# An antibody Fv against S-adenosylmethionine decarboxylase proenzyme

Our target is S-adenosylmethionine decarboxylase proenzyme from Pseudomonadota.

Target sequence: MSTPPRHPHGRHLLLDLAGIVPARLTDPAQLEAALRDAARLAGATVLSAHFHHFGEGGGVTGVLLLSESHISIHTWPEHGFAAVDIFMCGGTRPERAAESIAAALEAGHARQHDMPRGKRPDGAGDGA

Starting Fv, numbered sequentially along each chain: VH: QVQLQETGGGLVQPGGSMKISCVTSGFTLKFHSMSWVRQSPGKGLEWVAEILSPSFGSTTYYAPSVKGRFTVSRDDSQNMVYLQMNNLRAEDTGIYYCAQFDFPRRYMAYWGQGTTVTVSS VL: DIVLTQTPLTLPVSPGQRATISCRASQSVDGTLMTFLNWYQQKPGQPPKLLVHAGSKLASGVPARFSGSGSGTDFTLTIHPVEPEDFATYYCQQVLAEPWTFGGGTKLEIK

Computed backbone of the complex, before any changes:
């Protein structure tokens, strides 16, 4: 290969949301809409989505596939809680997506962990 | 009662630097995103900068017109928000407001009285 | 940048009348779940004060004589009936996309 691809880099935001009214956590269509709005604000392009509702007042688990990686969510209406992961490569604003999702769910509390992604475990590309 | 008070404005030469402050009271600053907005007769109202709450990493955002020259920061224990302005230009002249930004719904909920920055050529 | 064009620039009106202020965006400011357009009132010597958010939702303490309407690119602030304390400058703001931008303002004046 004459030119290797650019080495991957990204940010992975792990977002815990609490104090959410249960009704905000049970509708897969509304949750998909929230994630689509968040992706747009963050500067990402949506490719596809898949959301599953567990039924009978249960939660939702889902994923939004992006050109820039993905956003996933899992909700627990019985605890007023959602776990979100936002994985986005460079040129995006993943914190804007995190805020947008927290806002759309009307979360009372949020906790975020931010992790860099793309460092190779074999050391290849370091210093190149 | 929510109160915001900007201080530190004044006259500065082009290319100079100035730091302005926003003293907050009547709410718990660490739970809120905060914005700086400026106003001038020639440009009207212009969003300048924003700093997110610590829950979202205290991440900062800037209008293109000030990016690289201005730095927003916060000291939540002192109820303070700051705007460091470097390499000032005549077009930076205006009244600078700090505002509590309700990011969930995206509006400036409460505004300070403003502090005037004059960049004289 | 999303450009907001307000019309008219100056609106003369008598107390008791209806005032209608238009804001047109260079592109849609609708999100999937809500509209990202706000209205502010500014009196001389004072900072702006929030009147309407999300296109049509009145802020706390704002009298019912104010209403926001519209979608997409075309928005209206209506004041009916106009009261003496309503003479001020009104600004729309979009918050769909950075940078957040404001309209140029509409000055409501006594006719």
């Amino acid at each position: 290969m004459s030119t290797p691809p650019r080495h991957p880099h990204g940010r992975h935001l792990l977002l815990d949301l609490a104090g959410i009214v249960p009704a905000r956590l049970t509708d897969p269509a509304q949750l998909e809409a929230a994630l689509r709005d968040a992706a747009r604000l963050a500067g990402a392009t949506v490719l596809s989505a898949h959301f599953h509702h567990f039924g009978e007042g249960g939660g939702v688990t889902g994923v939004l596939l992006l050109s820039e990686s993905h956003i996933s969510i899992h909700t627990w209406p019985e605890h007023g809680f959602a776990a979100v992961d936002i994985f986005m490569c460079g040129g995006t604003r993943p914190e804007r997506a995190a805020e947008s999702i927290a806002a759309a769910l009307e979360a009372g509390h949020a906790r975020q962990h931010d992790m860099p992604r793309g460092k190779r475990p074999d050391g290849a590309g370091d210093g190149a | 009662q929510v109160q915001l008070q900007e201080t530190g404005g004044g006259l500065v030469q082009p290319g100079g630097s100035m730091k302005i402050s926003c003293v907050t009271s009547g709410f718990t600053l660490k739970f809120h995103s905060m914005s700086w907005v400026r106003q001038s007769p020639g440009k009207g109202l212009e969003w300048v900068a924003e700093i997110l709450s610590p829950s979202f990493g205290s991440t900062t955002y800037y209008a293109p017109s000030v990016k690289g020259r201005f730095t927003v920061s916060r000291d939540d224990s002192q109820n303070m928000v700051y705007l460091q302005m470097n390499n000032l230009r005549a077009e930076d002249t205006g009244i600078y407001y700090c505002a509590q930004f309700d990011f969930p719904r995206r509006y400036m909920a409460y505004w300070g009285q403003g502090t005037t920055v004059t960049v004289s050529s | 940048d999303i450009v907001l064009t307000q019309t008219p620039l100056t609106l003369p009106v008598s107390p008791g009348q209806r005032a209608t202020i238009s804001c047109r965006a260079s592109q849609s400011v609708d999100g999937t779940l809500m509209t990202f357009l706000n209205w502010y009132q500014q009196k001389p010597g004072q900072p702006p004060k929030l009147l309407v958010h999300a296109g049509s939702k009145l802020a706390s303490g704002v009298p019912a004589r104010f209403s926001g309407s519209g979608s997409g690119t075309d928005f209206t602030l209506t004041i009916h009936p106009v009261e003496p304390e309503d003479f001020a400058t009104y600004y729309c703001q979009q918050v769909l996309a950075e940078p957040w931008t404001f309209g140029g303002g509409t000055k409501l004046e006594i006719k």

None of these binders has been made or tested; every structure and binding effect is a prediction.

## The loops facing target D37 and E99

Swap in heavy F103→A and light F36→Y, and we get a much stronger predicted binder. In CDR-H3, heavy F103 lies against target L41, E99 and S100; alanine keeps only E99. In CDR-L1, light F36 has no steady contact, whereas tyrosine hydrogen-bonds to target D37 and rests against D37 and L41. The hydroxyl plausibly helps, but we cannot divide the credit here. This design becomes the incumbent, our best so far.

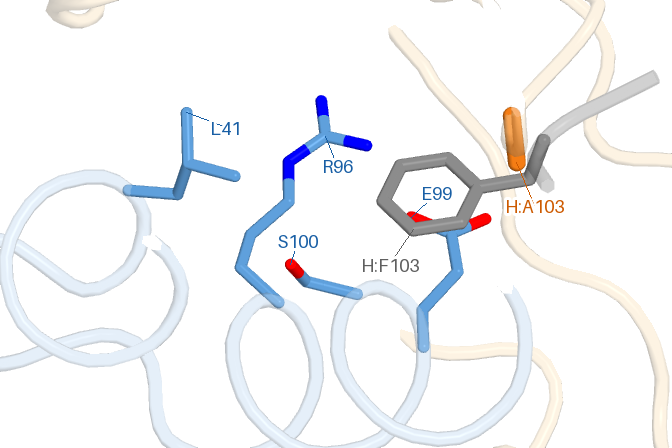
Heavy F103→A beside target L41, R96, E99 and S100, with the old side chain gray, the new one orange and target residues blue. Dashes in these pictures mark polar contacts in a single prediction; only those that persist from model to model count as bonds in the text.

In the variant with heavy L52→V and light D30→W, the modelled hold on the target is far weaker. CDR-H2 position 52 trades target E95 for E99, while heavy S33 and A103 lose their contacts with E99. Light W30 keeps the backbone hydrogen bond to target R40. The disturbance around E99 may be responsible, though neither substitution is isolated. We keep the incumbent.

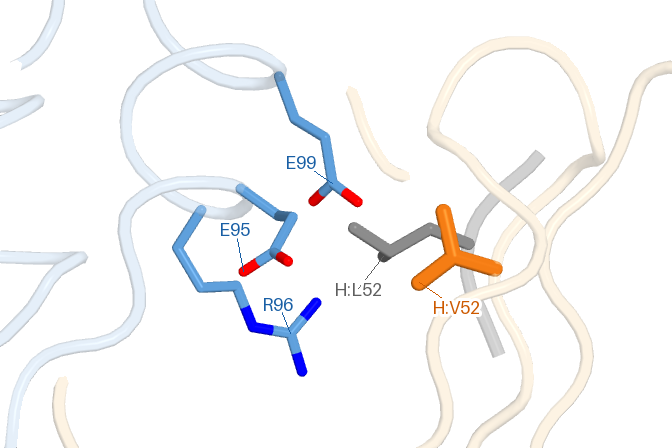
Heavy L52→V with target E95, R96 and E99.

The binder bearing light M34→R is predicted to engage the target about as tightly as the incumbent, which stays. Methionine and arginine both only graze target D37, so the new charge finds no salt bridge.

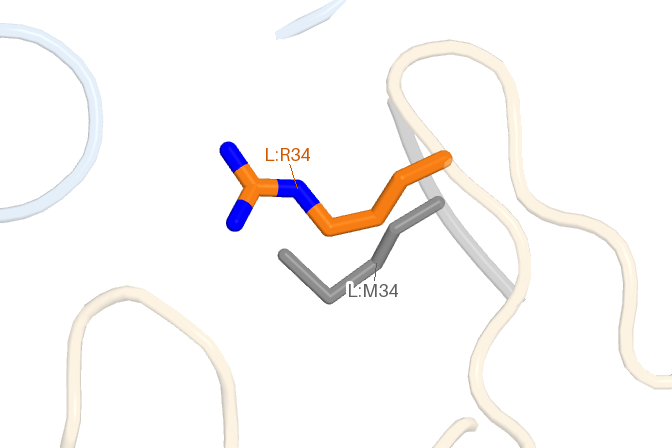
Light M34→R, with no target residue near enough to draw.

## CDR-H2 and the target's E95–A102 stretch

Put in heavy L52→Y and heavy F56→I, and the computed binding is much weaker. Originally, heavy L52 sits on target E95, and heavy F56 covers A98, E99 and A102. Now the whole pose shifts: the tyrosine meets target A18, H109 and the G19 backbone, and the isoleucine meets W76, H79 and F81. These new contacts apparently cannot replace the old fit, and we drop both substitutions.

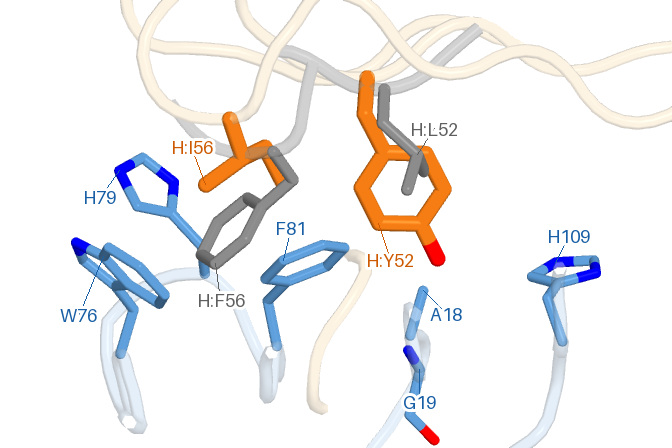
Heavy L52→Y and F56→I, the old binder laid onto the new pose, with target A18, G19, W76, H79, F81 and H109.

With heavy F56→Y alone, the predicted hold is far weaker, and no reliable pose emerges. Phenylalanine lies on a patch that includes target A98 and A102, which may offer an added hydroxyl neither room nor a partner. We keep phenylalanine.

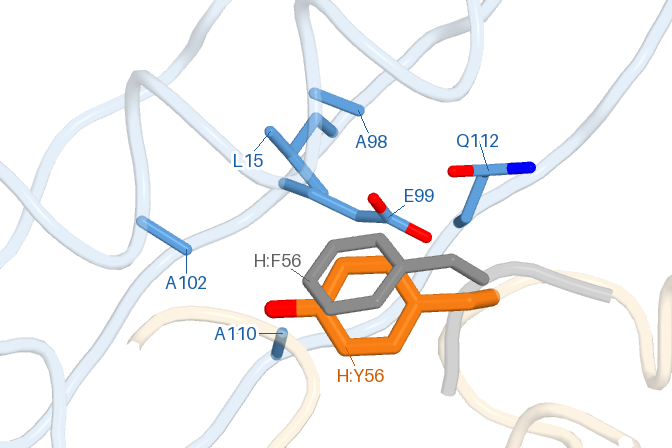
Heavy F56→Y with target L15, A98, E99, A102, A110 and Q112.

## CDR-L1 and CDR-H3 along the helices

The design bearing light L33→H is expected to bind less tightly than the incumbent. Leucine covers target A33, A34 and D37. Histidine retains D37, including the backbone hydrogen bond, but leaves both alanines. Losing that nonpolar contact is the likely cost, so leucine stays.

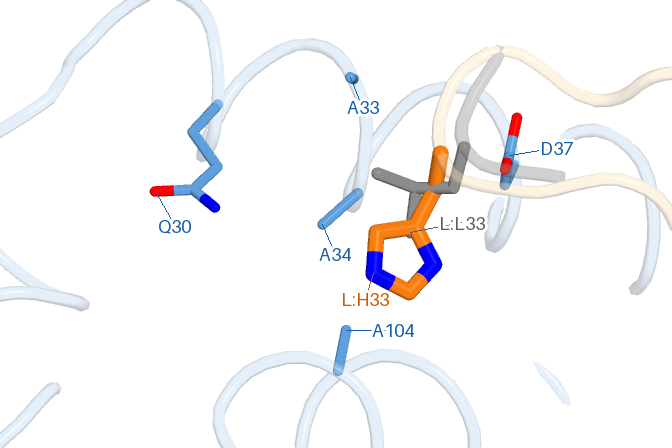
Light L33→H with target Q30, A33, A34, D37 and A104.

Swap in heavy P104→R, and the binder ends up stronger in the prediction. Proline touches target A103. Arginine keeps that contact and reaches on to E106, in a target loop, forming a salt bridge. We seem to have added a charge pair while preserving the packing, and this is our new incumbent.

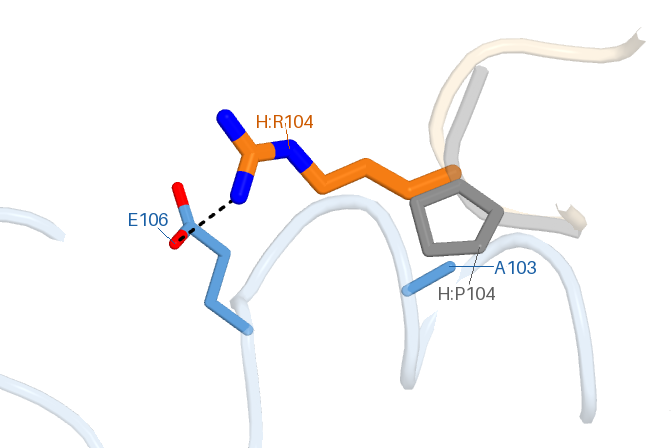
Heavy P104→R with target A103 and E106.

In the variant with heavy F101→E and light L33→Y, the computed hold is weaker. The tyrosine keeps leucine's contacts and adds target A104, with a hydrogen bond to its backbone. But heavy position 101, previously without a steady contact, now puts a negative charge near target E99. Repulsion could outweigh the added contacts, though we cannot separate the two effects. Neither substitution is kept.

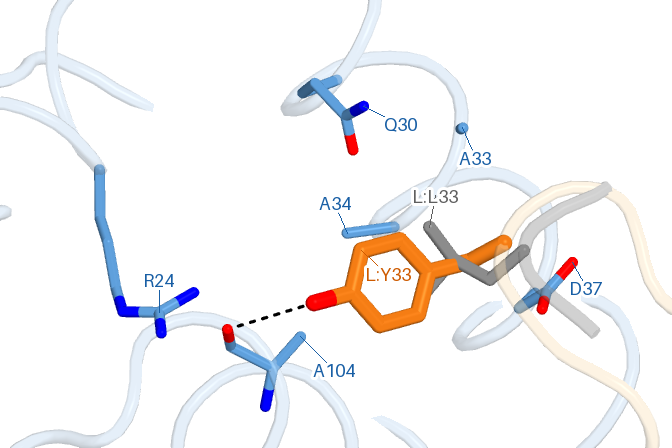
Light L33→Y with target R24, Q30, A33, A34, D37 and A104.

The binder bearing light Y36→A is modelled as gripping less tightly than the incumbent. Alanine loses the hydrogen bond to target D37 and the packing against D37 and L41. Here the tyrosine is tested alone, and the result supports keeping it, although it cannot distinguish the ring's contribution from the hydroxyl's.

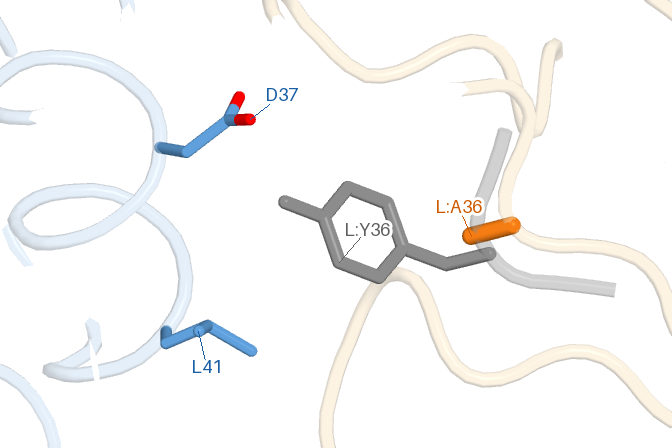
Light Y36→A with target D37 and L41.

Bring in light L33→R and light E98→D, and we have a stronger predicted binder. Unlike histidine, arginine stays on target A33 and A34. It also reaches A104 and retains the backbone hydrogen bond to D37, without forming a salt bridge; its long hydrocarbon stem may be what suits this surface. In CDR-L3, the shorter acid keeps salt bridges to target R93 and R96 and adds packing on R96. Either substitution could contribute, and both enter the incumbent.

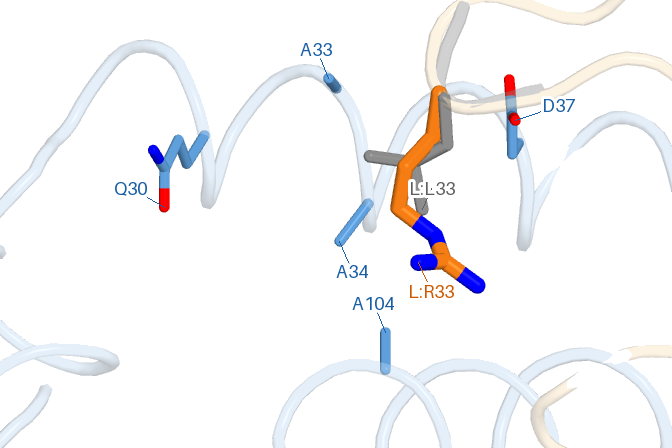
Light L33→R with target Q30, A33, A34, D37 and A104.

## Around the target's arginines

In the heavy E50→L variant, the predicted hold is far weaker, with no dependable pose. This CDR-H2 glutamate forms a salt bridge with target R96, despite sitting near the like charge of E99. That bridge comes and goes across our designs, but a greasy side chain here seems poorly tolerated. Glutamate stays.

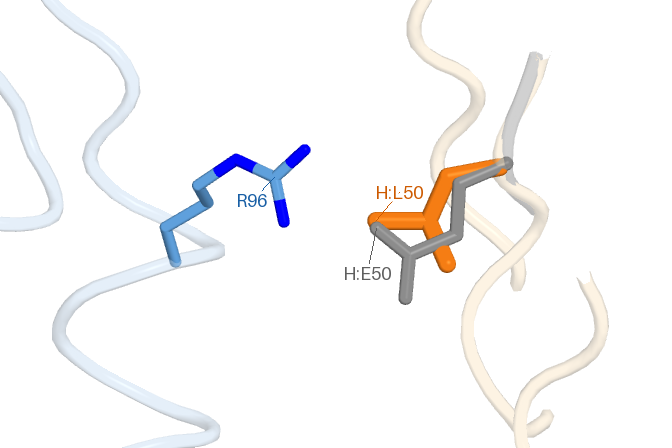
Heavy E50→L, laid onto the earlier design's pose, with target R96.

The design bearing light S28→N is computed to bind about as tightly as the incumbent. Both small polar residues merely brush target R40, so little changes, and we retain serine.

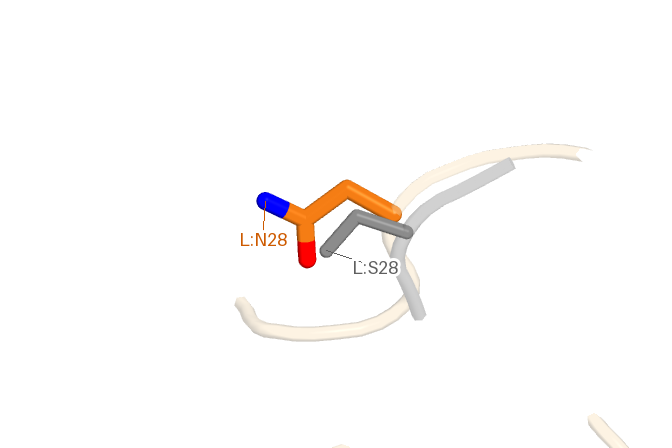
Light S28→N, with no target residue within drawing range.

Swap in heavy T59→Y and light D98→R, and the predicted binder is far weaker, with no trustworthy pose. We replace a compact threonine hydrogen-bonded to target E95 with a bulky ring, and the acid pairing with target R93 and R96 with a positive charge. Crowding and repulsion are both plausible, and we discard the pair.

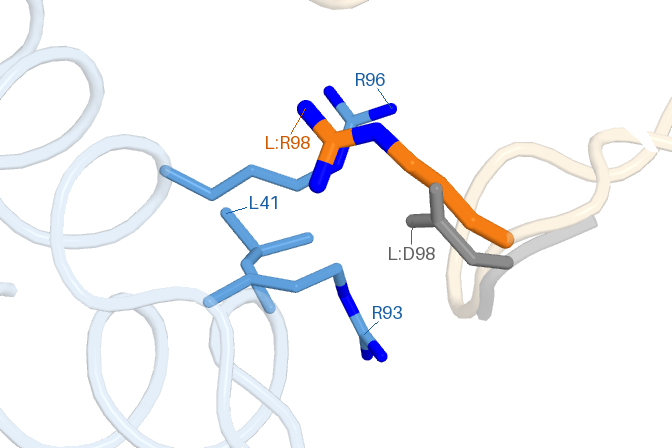
Light D98→R, laid onto the earlier design's pose, with target L41, R93 and R96.

With heavy E50→D and light W100→Y, the modelled hold is essentially unchanged. Aspartate preserves the salt bridge to target R96, consistent with charge mattering more than length here. Tyrosine, like tryptophan, lies against R96, and adds a hydrogen bond to it and contact with target L41. Those additions bring no net gain, so the incumbent stands.

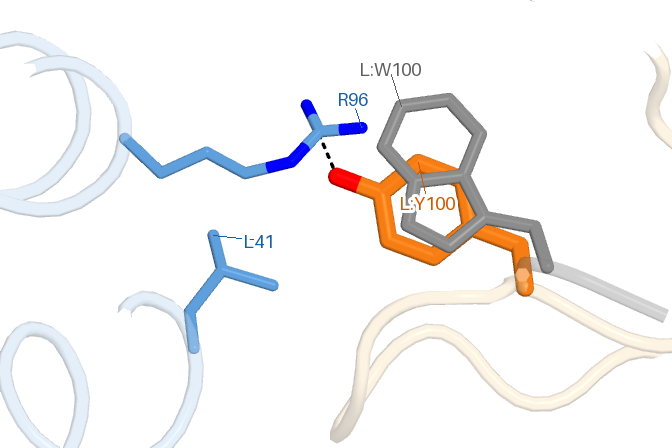
Light W100→Y with target L41 and R96.

## The edges of the interface

The binder bearing heavy S55→T and heavy R104→K is expected to engage the target about as tightly as the incumbent. Threonine settles on target A110, which serine only skims, while heavy F56 loses that contact. Lysine gives up target A103 but keeps the E106 salt bridge, suggesting that either long positive side chain can serve. We adopt neither.

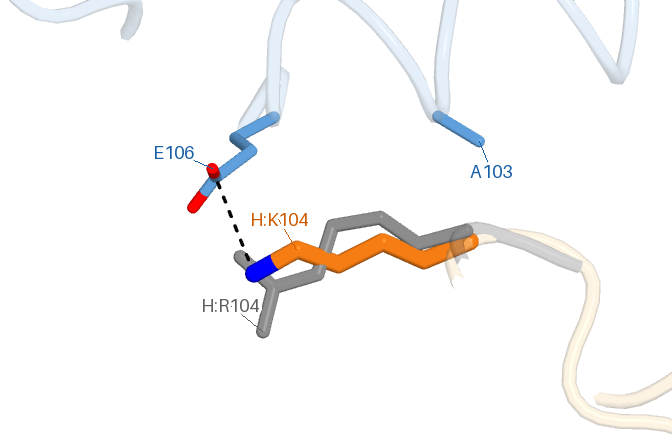
Heavy R104→K with target A103 and E106.

Substitute light D30→N, and predicted binding stays about level. The hydrogen bond to target R40 involves the backbone and survives, which may explain why the charge is dispensable. The incumbent remains.

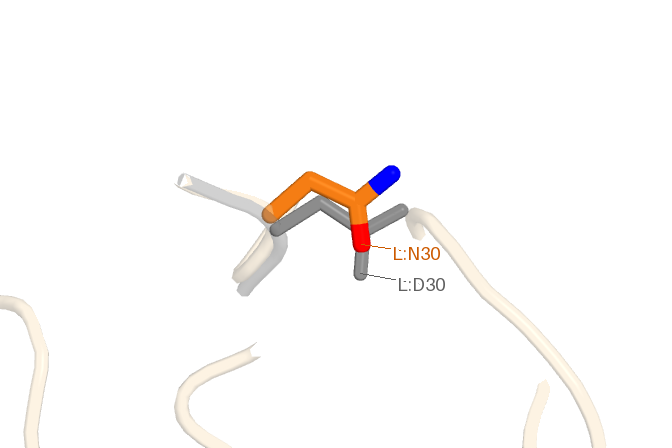
Light D30→N, with no target residue close enough to show.

In the variant with light T32→D and light D98→E, the computed hold is about the same. Light D32 gains a salt bridge to target R40, but replaces threonine's side-chain hydrogen bond to target D37 with a nearby like charge; these effects may cancel. Light E98 retains the salt bridges to target R93 and R96. Again we keep the incumbent.

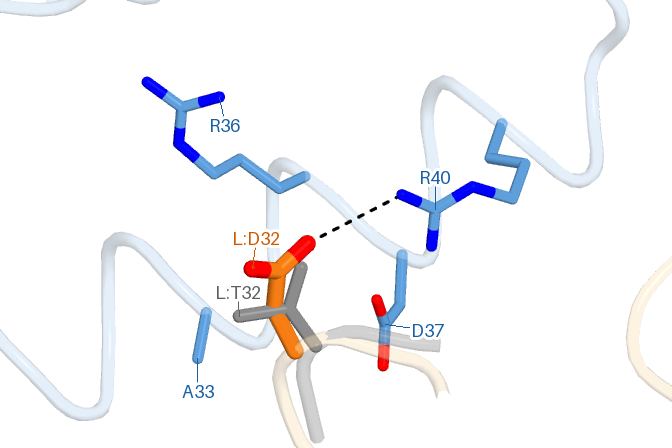
Light T32→D with target A33, R36, D37 and R40.

## What this target wants

Our best design carries heavy F103→A and P104→R with light L33→R, F36→Y and E98→D. It has a confidently modelled interface and is predicted to bind far more strongly than the start.

Its sequence: VH: QVQLQETGGGLVQPGGSMKISCVTSGFTLKFHSMSWVRQSPGKGLEWVAEILSPSFGSTTYYAPSVKGRFTVSRDDSQNMVYLQMNNLRAEDTGIYYCAQFDARRRYMAYWGQGTTVTVSS VL: DIVLTQTPLTLPVSPGQRATISCRASQSVDGTRMTYLNWYQQKPGQPPKLLVHAGSKLASGVPARFSGSGSGTDFTLTIHPVEPEDFATYYCQQVLADPWTFGGGTKLEIK

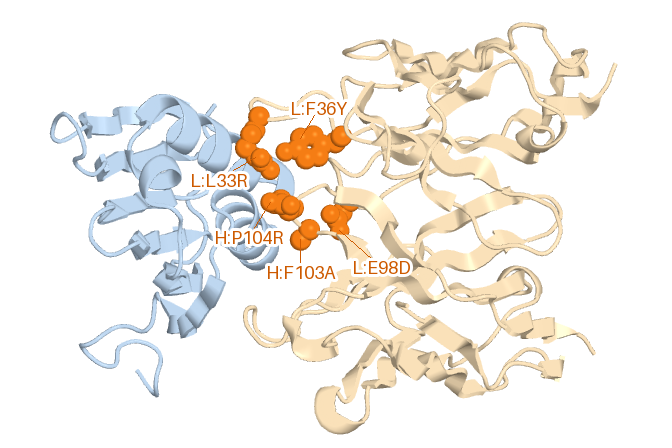
The final complex, target pale blue and binder pale orange, with side chains that differ from the start as orange spheres.

The predictions favor acids at heavy 50 and light 98, facing target R96 and R93, and a long positive side chain at heavy 104, reaching target E106. Around target D37, they favor tyrosine at light 36 and a residue at light 33 that covers target A33 and A34 while its backbone bonds to D37. They favor keeping phenylalanine at heavy 56. Heavy L52, T59 and A103 also belong to the preferred arrangement, though none is tested alone. Light 28, 30 and 34 appear more forgiving.

The predictions argue against leucine at heavy 50, tyrosine at heavy 56, histidine at light 33 and alanine at light 36. On the evidence of paired substitutions, they also caution against reshaping CDR-H2, adding an acid beside target E99 or facing target R93 and R96 with a positive charge.